Side-chain substitutions in a minibinder against frataxin

The starting design was a helical minibinder of 72 residues, modelled with its second helix lying across the strands of its target, the intracellular iron chaperone frataxin from Jeotgalicoccus. All structures and binding effects described here were computed, not measured.

Target sequence: MIFDAYLEKIKEKDKRTHVGEILEFIHEEFPELDCTVKWNQPFFLNEGTFIIAVSVAKNHMSIAPEEKTMEKFADRIDAAGYSKTKGLFKIKFSDKIDWQLLIDIIAFNIKDKNDYTRLWR

Starting design: MTLREIFRKAIEKVEENFEDMDEDEVYSEIRLFVALYLYGEGYDEVSDEDADELARRAFRRIKRKYGNRFKR

This is the structural model for those sequences.
Amino acid sequence: MIFDAYLEKIKEKDKRTHVGEILEFIHEEFPELDCTVKWNQPFFLNEGTFIIAVSVAKNHMSIAPEEKTMEKFADRIDAAGYSKTKGLFKIKFSDKIDWQLLIDIIAFNIKDKNDYTRLWR
Amino acid sequence: MTLREIFRKAIEKVEENFEDMDEDEVYSEIRLFVALYLYGEGYDEVSDEDADELARRAFRRIKRKYGNRFKR
Repeated sequence: MIFDAYLEKIKEKDKRTHVGEILEFIHEEFPELDCTVKWNQPFFLNEGTFIIAVSVAKNHMSIAPEEKTMEKFADRIDAAGYSKTKGLFKIKFSDKIDWQLLIDIIAFNIKDKNDYTRLWR
Repeated sequence: MTLREIFRKAIEKVEENFEDMDEDEVYSEIRLFVALYLYGEGYDEVSDEDADELARRAFRRIKRKYGNRFKR
């Protein structure tokens, strides 16, 4: 698995399993996305353009889908119970994962950036 | 954008809402934005170690300035 080396750096088993579940889900749902780990952060790309980045803190995982997408999905992110900033939202490891929200955010970015050749908007 | 500008921009992103964040969250967001800016500017030659050091320097700066105000 592309993420195995990254996941091995997460020493707490429950946290490693949770992060791995989300990364694997995205990879399986969107096999067209290129997956890479740079500077200890997982990145998902479509034909060279940025779709989402992921980061892991002590008690949560952050998903960064760009500010336009944060604005578009703000109400659904709030309804899922996730805190957010302008550029990312946070899924606590104690939270339930809203899989449909993840799918919709990623699908929106793939479609919205379909003809895009730069890394981000 | 230069590495110095990336340092400054990562700090600025956290400055927008650090009062709702504990220390671990502040560090995690700095690391994420450093990586995002490095990727966006095409700094392929920057090692993981150098990116971590840039993030730690940015974190030390913001902790010195605002550490008393982080969420407990």

Along that helix, binder Ala35, Leu36 and Tyr39 met a largely nonpolar patch that included target Trp39, Phe43, Leu45, Phe50 and Trp120, while binder Leu32 rested on target Ser55. Around this core, binder Lys13 formed a salt bridge with target Glu67, binder Glu25 and Glu29 with target Lys90, and binder Asp44 with target Lys38. Each variant carried substitutions in the binder and was compared with the baseline, the best design up to that point.

With Tyr39 to Phe applied, binding to the target was predicted to be enhanced. Both rings lay against target Lys38, Trp39, Phe43 and Leu45, although only the tyrosine reached target Leu119. The contacts alone did not explain the gain, but a hydroxyl is costly to bury without a partner, so its removal may have suited this nonpolar patch. The variant became the baseline.

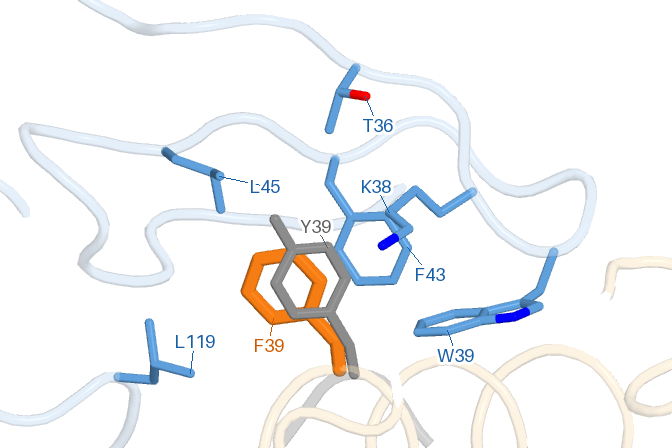
Tyr39 to Phe near target Lys38, Trp39, Phe43 and Leu45, with the old side chain in gray, the new one in orange and target residues in blue. In every panel, a dashed line is a polar contact in that particular model; some don't hold up in repeat predictions, and the text doesn't count them.

Binding was computed for Phe33 to Tyr with Ala35 to Val, which together neither helped nor hurt appreciably. Valine kept alanine's neighbours, target Trp39, Gln41 and Phe43. The phenylalanine had rested on target Leu88, whereas the tyrosine only grazed that region. Neither larger side chain found a firm new partner, and the baseline was retained.

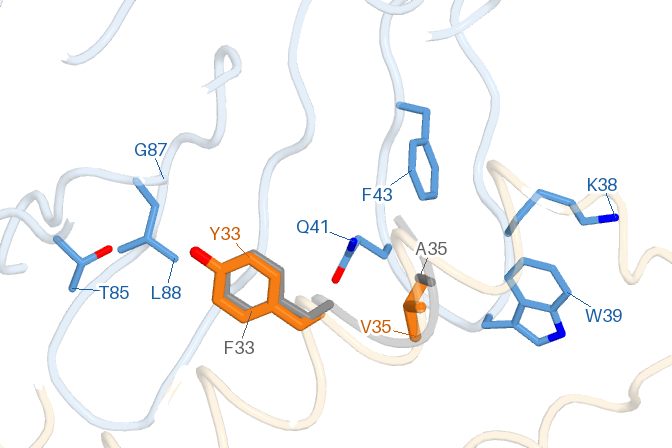
Phe33 to Tyr and Ala35 to Val, with target Trp39, Gln41, Phe43, Thr85 and Leu88.

Our model estimated that Glu16 to Ala, Glu41 to Thr, Asp44 to Asn and Ala51 to Gln together greatly diminished binding. Neither glutamate had made a firm contact, and binder position 51 stayed against target Trp39. Binder Asn44, however, made a backbone hydrogen bond to target Lys38 in place of the salt bridge, and binder Ala35 lost target Gln41 and Phe43. These losses may have contributed, but no single substitution could be blamed. None was kept.

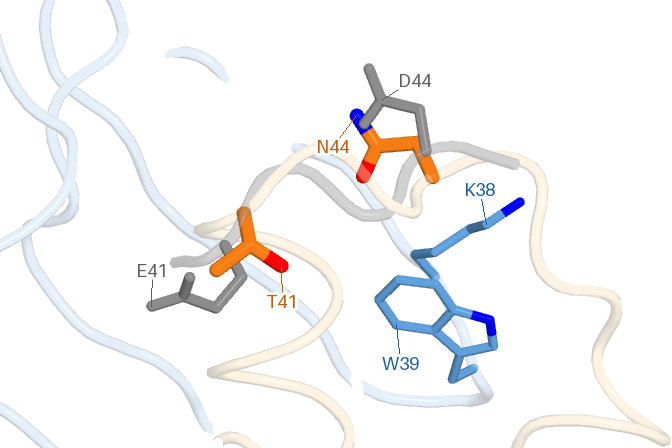
Asp44 to Asn and Glu41 to Thr, with target Lys38 and Trp39.

With Asp24 to Trp and Asp48 to Tyr applied, predicted binding was sharply reduced. The aspartates had formed hydrogen bonds to the backbone of target Lys58 and Trp39, respectively. Bulky rings may fit poorly where short polar side chains approach the backbone, but the variant could not be placed reliably on the target, leaving its contacts unknown. It was discarded.

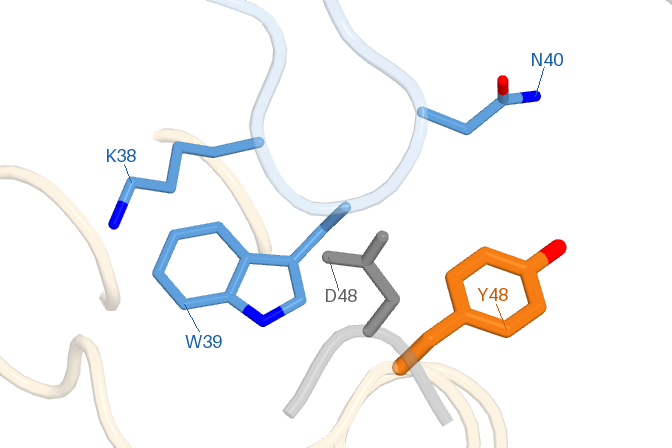
Asp48 to Tyr, with target Lys38, Trp39 and Asn40.

Binding was evaluated for Glu25 to Trp, Phe33 to Leu, Phe39 to Ile and Tyr43 to Glu, a combination predicted to hurt it. The tryptophan lay against target His60, Ser83, Lys84 and Lys90, but the salt bridges from binder positions 25 and 29 to Lys90 both disappeared. Binder Leu33 found no steady partner, and Ile39 traded target Lys38 and Leu45 for Leu119 and Trp120. The new contacts apparently did not repay the losses, and the baseline stood.

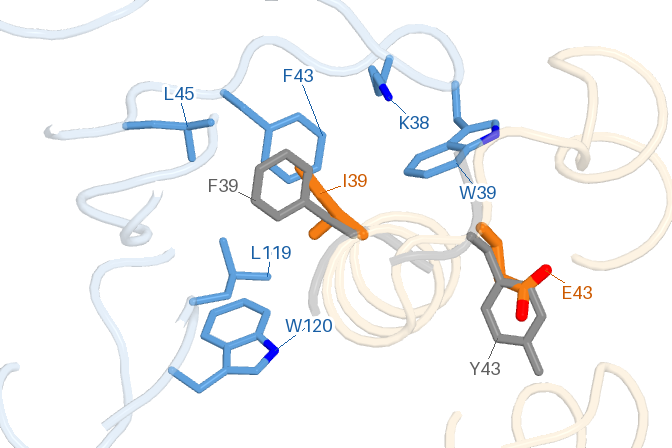
Phe39 to Ile and Tyr43 to Glu, with target Trp39, Phe43, Leu45, Leu119 and Trp120.

Our model estimated that Glu29 to Leu diminished binding. Leucine preserved the contact with target Leu88 but could not pair with target Lys90. Elsewhere, binder Asn17 gained hydrogen bonds, but binder Phe33 lost target Leu88 and binder Glu16 came near the like charge of target Glu67. Because this substitution was made alone, it suggested that the negative charge at position 29 was useful. Glutamate was retained.

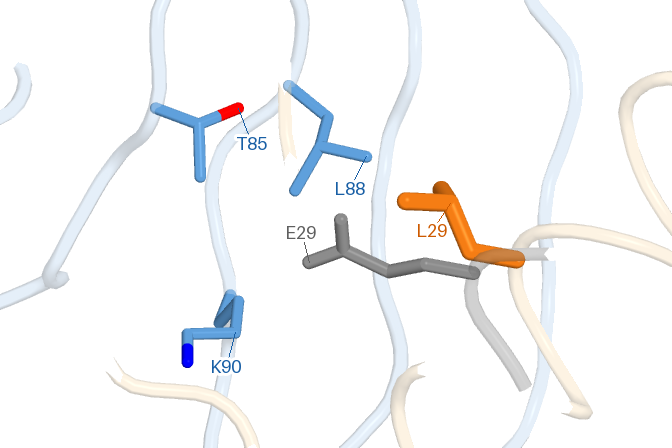
Glu29 to Leu, with target Thr85, Leu88 and Lys90.

With Glu25 to Asn, Leu36 to Lys, Phe39 to Tyr and Ala51 to Lys applied, binding was expected to be much weaker. No dependable arrangement of the complex emerged. In the baseline, binder Leu36 lay against target Phe50 and Trp120, where burying a charge would probably be costly. The variant also removed an acidic partner of target Lys90 and restored the less favored tyrosine. It was set aside.

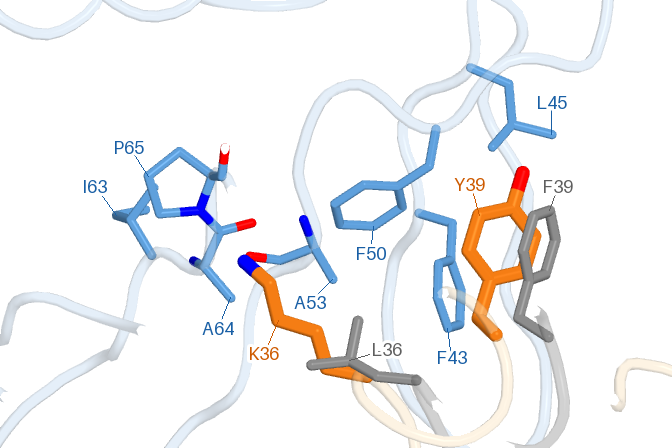
Phe39 to Tyr and Leu36 to Lys, overlaid on the earlier design's pose, with target Phe43, Leu45, Phe50 and Ala64.

Binding was evaluated for Glu25 to Asp with Leu32 to Phe, which helped in the prediction. The leucine had rested on target Ser55, whereas the phenylalanine spread across target Gln41, Ala53, Val54, Ser55, Ser62, Ala64 and Leu88. Small side chains on these strands plausibly left room for a broad ring. The shorter Asp25 lost the salt bridge to target Lys90, while binder Asp24 exchanged its hydrogen bond to target Lys58 for a salt bridge. The added packing offered a likely explanation, though neither substitution was tested alone. Both entered the baseline.

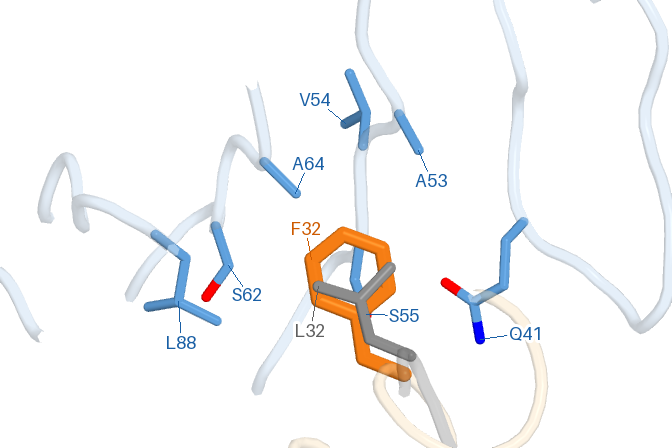
Leu32 to Phe, with target Gln41, Ala53, Val54, Ser55, Ser62, Ala64 and Leu88.

Our model estimated that Phe33 to Tyr, Gly40 to Ala, Asp44 to Phe and Arg72 to Gln together boosted binding. Binder Tyr33 stayed on target Leu88 and formed a hydrogen bond to target Thr85, which it had not done in the earlier variant. Binder Ala40 packed against target Trp120, where glycine had made a backbone hydrogen bond. Binder Phe44 gave up the salt bridge to target Lys38 and lay on target Leu119, while position 72 had no steady contact before or after. Binder Phe39 also reached target Phe50. The gain may have reflected fuller coverage of the nonpolar patch, and all four substitutions were carried forward as a group.

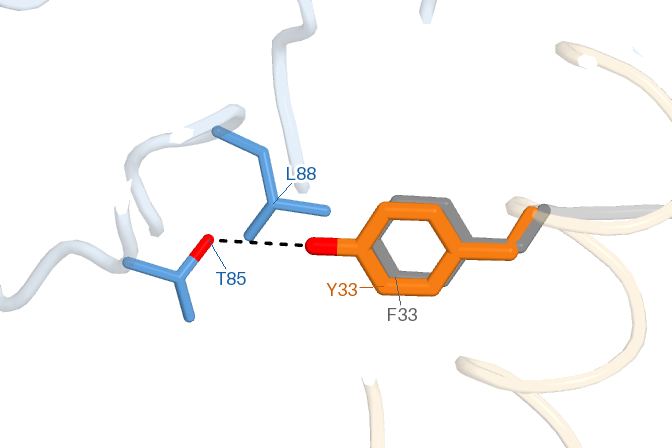
Phe33 to Tyr, with target Thr85 and Leu88.

With Val26 to Ile, Phe32 to Leu, Phe39 to Ala and Val46 to Phe applied, modelled binding was greatly reduced. Binder Leu32 reached only target Gln41 and Ser55, and Ala39 only target Trp39 and Phe43. Contacts at binder positions 26 and 46 were unchanged, but the salt bridges to target Lys58 and the hydrogen bond to target Thr85 vanished. Removing both central rings probably left the interface underfilled. The variant was dropped.

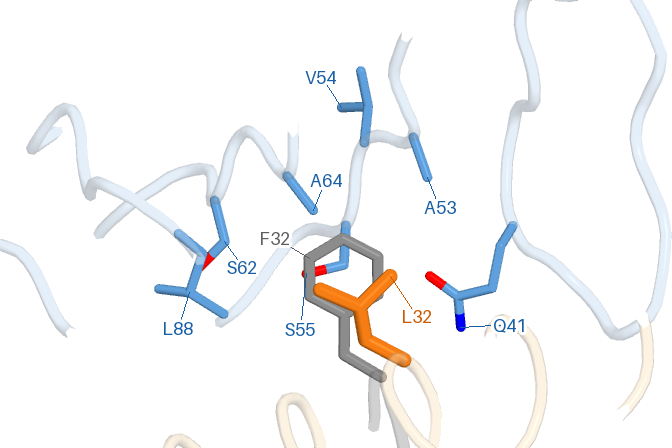
Phe32 to Leu, with target Gln41, Ala53, Ser55, Ala64 and Leu88.

Binding was computed for Leu36 to Lys, Phe39 to Leu, Gly42 to Ser and Ser47 to Val, which together hurt it severely. The lysine kept target Trp120 but lost Phe50 and Ala64, and binder Leu39 fell short of target Leu45 and Phe50. The two loop positions had little contact in either form. Thus both core substitutions withdrew from target Phe50 while a charge entered nonpolar surroundings, a plausible source of the decline. The baseline was unchanged.

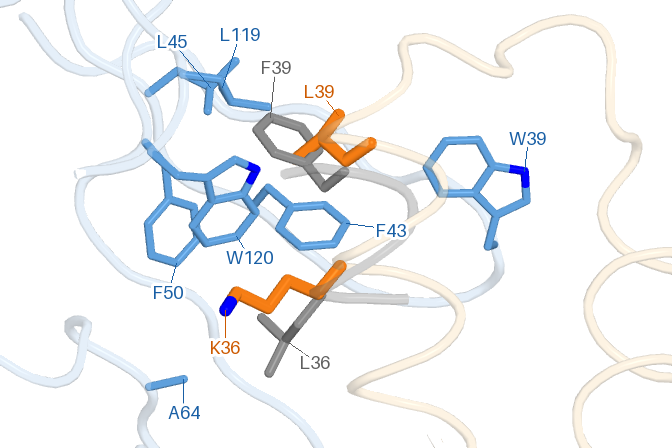
Phe39 to Leu and Leu36 to Lys, with target Leu45, Phe50, Ala64 and Trp120.

Our model estimated that Phe39 to Leu with Ala40 to Gly diminished binding. Leucine held most of the ring's contacts but again missed target Leu45, and glycine, lacking a methyl group, only brushed target Leu119 and Trp120. Binder Tyr33, Leu36 and Phe44 also lost contacts. Looser packing and glycine's weak preference for helices could both have mattered. Neither substitution was adopted.

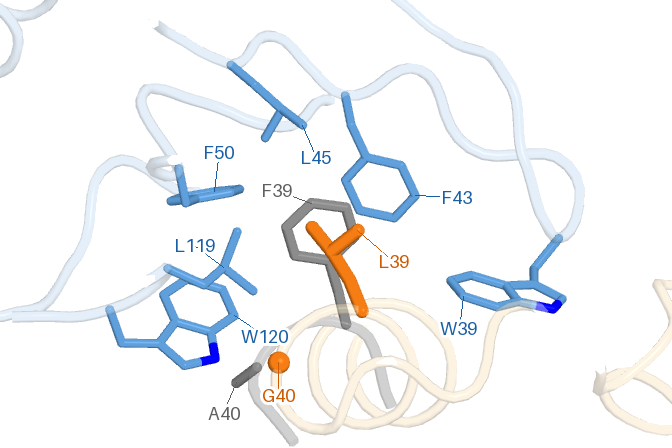
Phe39 to Leu and Ala40 to Gly, with target Phe43, Leu45, Leu119 and Trp120.

With Ser28 to Ile applied, predicted binding was roughly maintained. Either side chain lay against target Ala57, so the extra bulk found no new partner. Nearby, binder Asp25 gained a hydrogen bond to the backbone of target Lys58 as binder Asp24 lost its salt bridge to that lysine, perhaps an even exchange. Serine remained in the baseline.

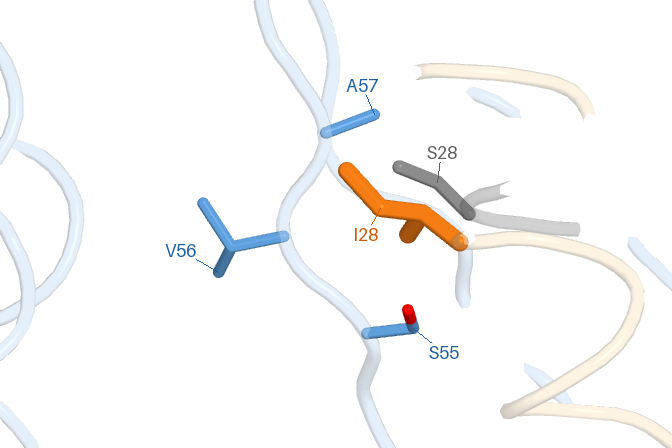
Ser28 to Ile, with target Ser55, Val56 and Ala57.

Binding was evaluated for Asn17 to Tyr, Asp25 to Thr, Leu36 to Val and Phe44 to Leu, which were predicted to hurt it greatly. Contacts at binder positions 17 and 25 changed little. The shorter Val36 kept target Trp120 but lost Phe50 and Ala64, as lysine had, and Leu44 left target Leu119 for a backbone hydrogen bond to target Lys38. Salt bridges to target Lys58 and Lys90 were also lost. Position 36 may need reach as well as nonpolar character, although this variant did not isolate it. The set was rejected.

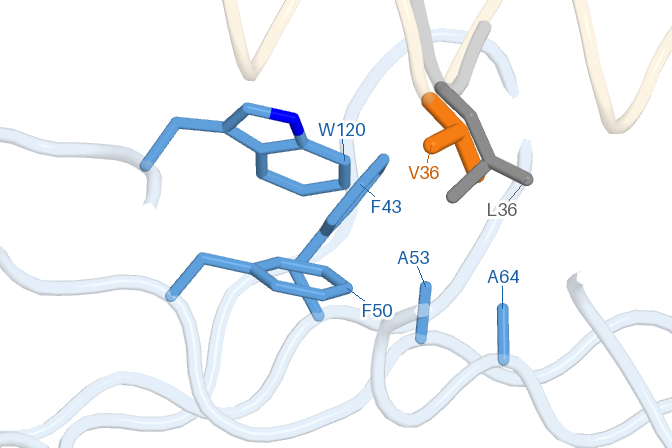
Leu36 to Val, with target Phe50, Ala64 and Trp120.

Our model estimated that Phe39 to Ile, made alone, diminished binding. Isoleucine kept target Trp39 and Phe43 and picked up Trp120, but lost Leu45, Phe50 and Leu119. Hydrophobicity seemed insufficient here, since a side chain branched close to the backbone could not span the patch as the flat ring did. Phenylalanine was kept.

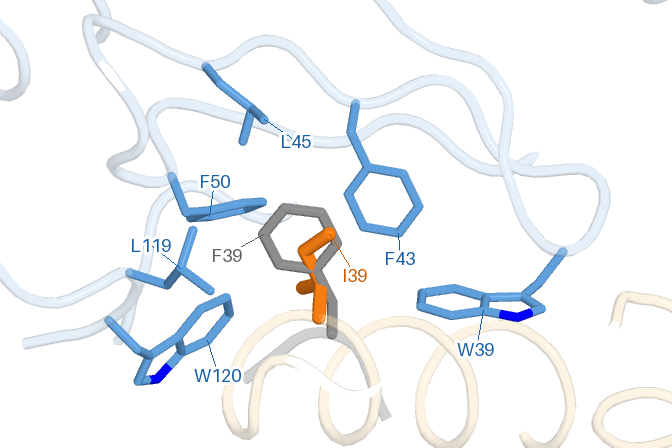
Phe39 to Ile, with target Trp39, Phe43, Leu45, Phe50, Leu119 and Trp120.

With Asp24 to Pro, Leu38 to Glu, Phe39 to Val and Ala40 to Leu applied, computed binding fell steeply. The variant's position on the target was too uncertain to assign contacts. The substitutions removed a partner of target Lys58, put a charge where leucine had met target Trp39, replaced a central ring and added bulk beside target Trp120. Any of these might have contributed, and none was carried forward.

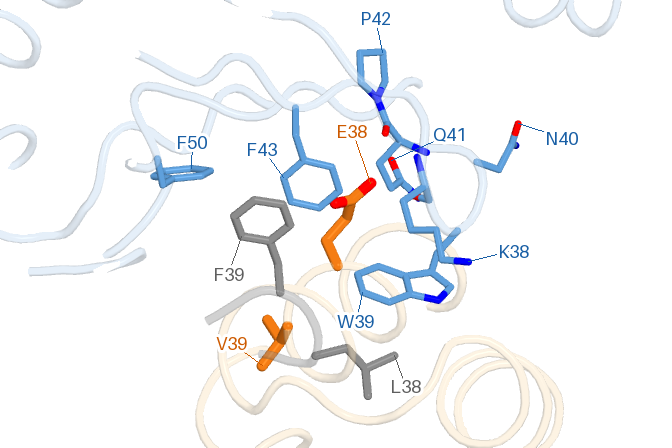
Phe39 to Val and Leu38 to Glu, overlaid on the earlier design's pose, with target Trp39, Gln41, Phe43 and Phe50.

The best design overall combined Glu25 to Asp, Leu32 to Phe, Phe33 to Tyr, Tyr39 to Phe, Gly40 to Ala, Asp44 to Phe and Arg72 to Gln. It was predicted to bind far better than the starting design, and its interface was modelled with confidence.

Final design: MTLREIFRKAIEKVEENFEDMDEDDVYSEIRFYVALYLFAEGYFEVSDEDADELARRAFRRIKRKYGNRFKQ

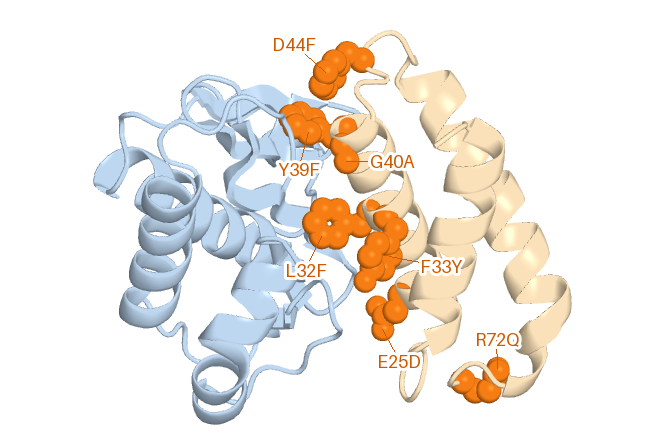
The final complex, with the target in pale blue, the binder in pale orange and side chains that differ from the start as orange spheres.

Against this target, the predictions favored a helix with a well-filled nonpolar face. The clearest preference was for phenylalanine at binder position 39, facing target Trp39, Phe43, Leu45 and Phe50, where it surpassed both tyrosine and isoleucine in single substitutions. Evidence from combined substitutions supported phenylalanine at binder position 32 over the small strand residues, leucine at 36 reaching target Phe50 and Ala64, alanine at 40 against target Trp120 and phenylalanine at 44 on target Leu119. Tyrosine at 33 could hydrogen bond to target Thr85, depending on its surroundings.

At the rim, the predictions favored glutamate at binder position 29 opposite target Lys90 and, less directly, aspartates near target Lys58 and the backbone of target Trp39, while binder position 28 accepted serine or isoleucine. They weighed against shrinking the side chains at binder positions 32, 36 and 39, placing a charge against the nonpolar patch, and replacing the acids at 24, 29 and 48 with hydrophobic residues.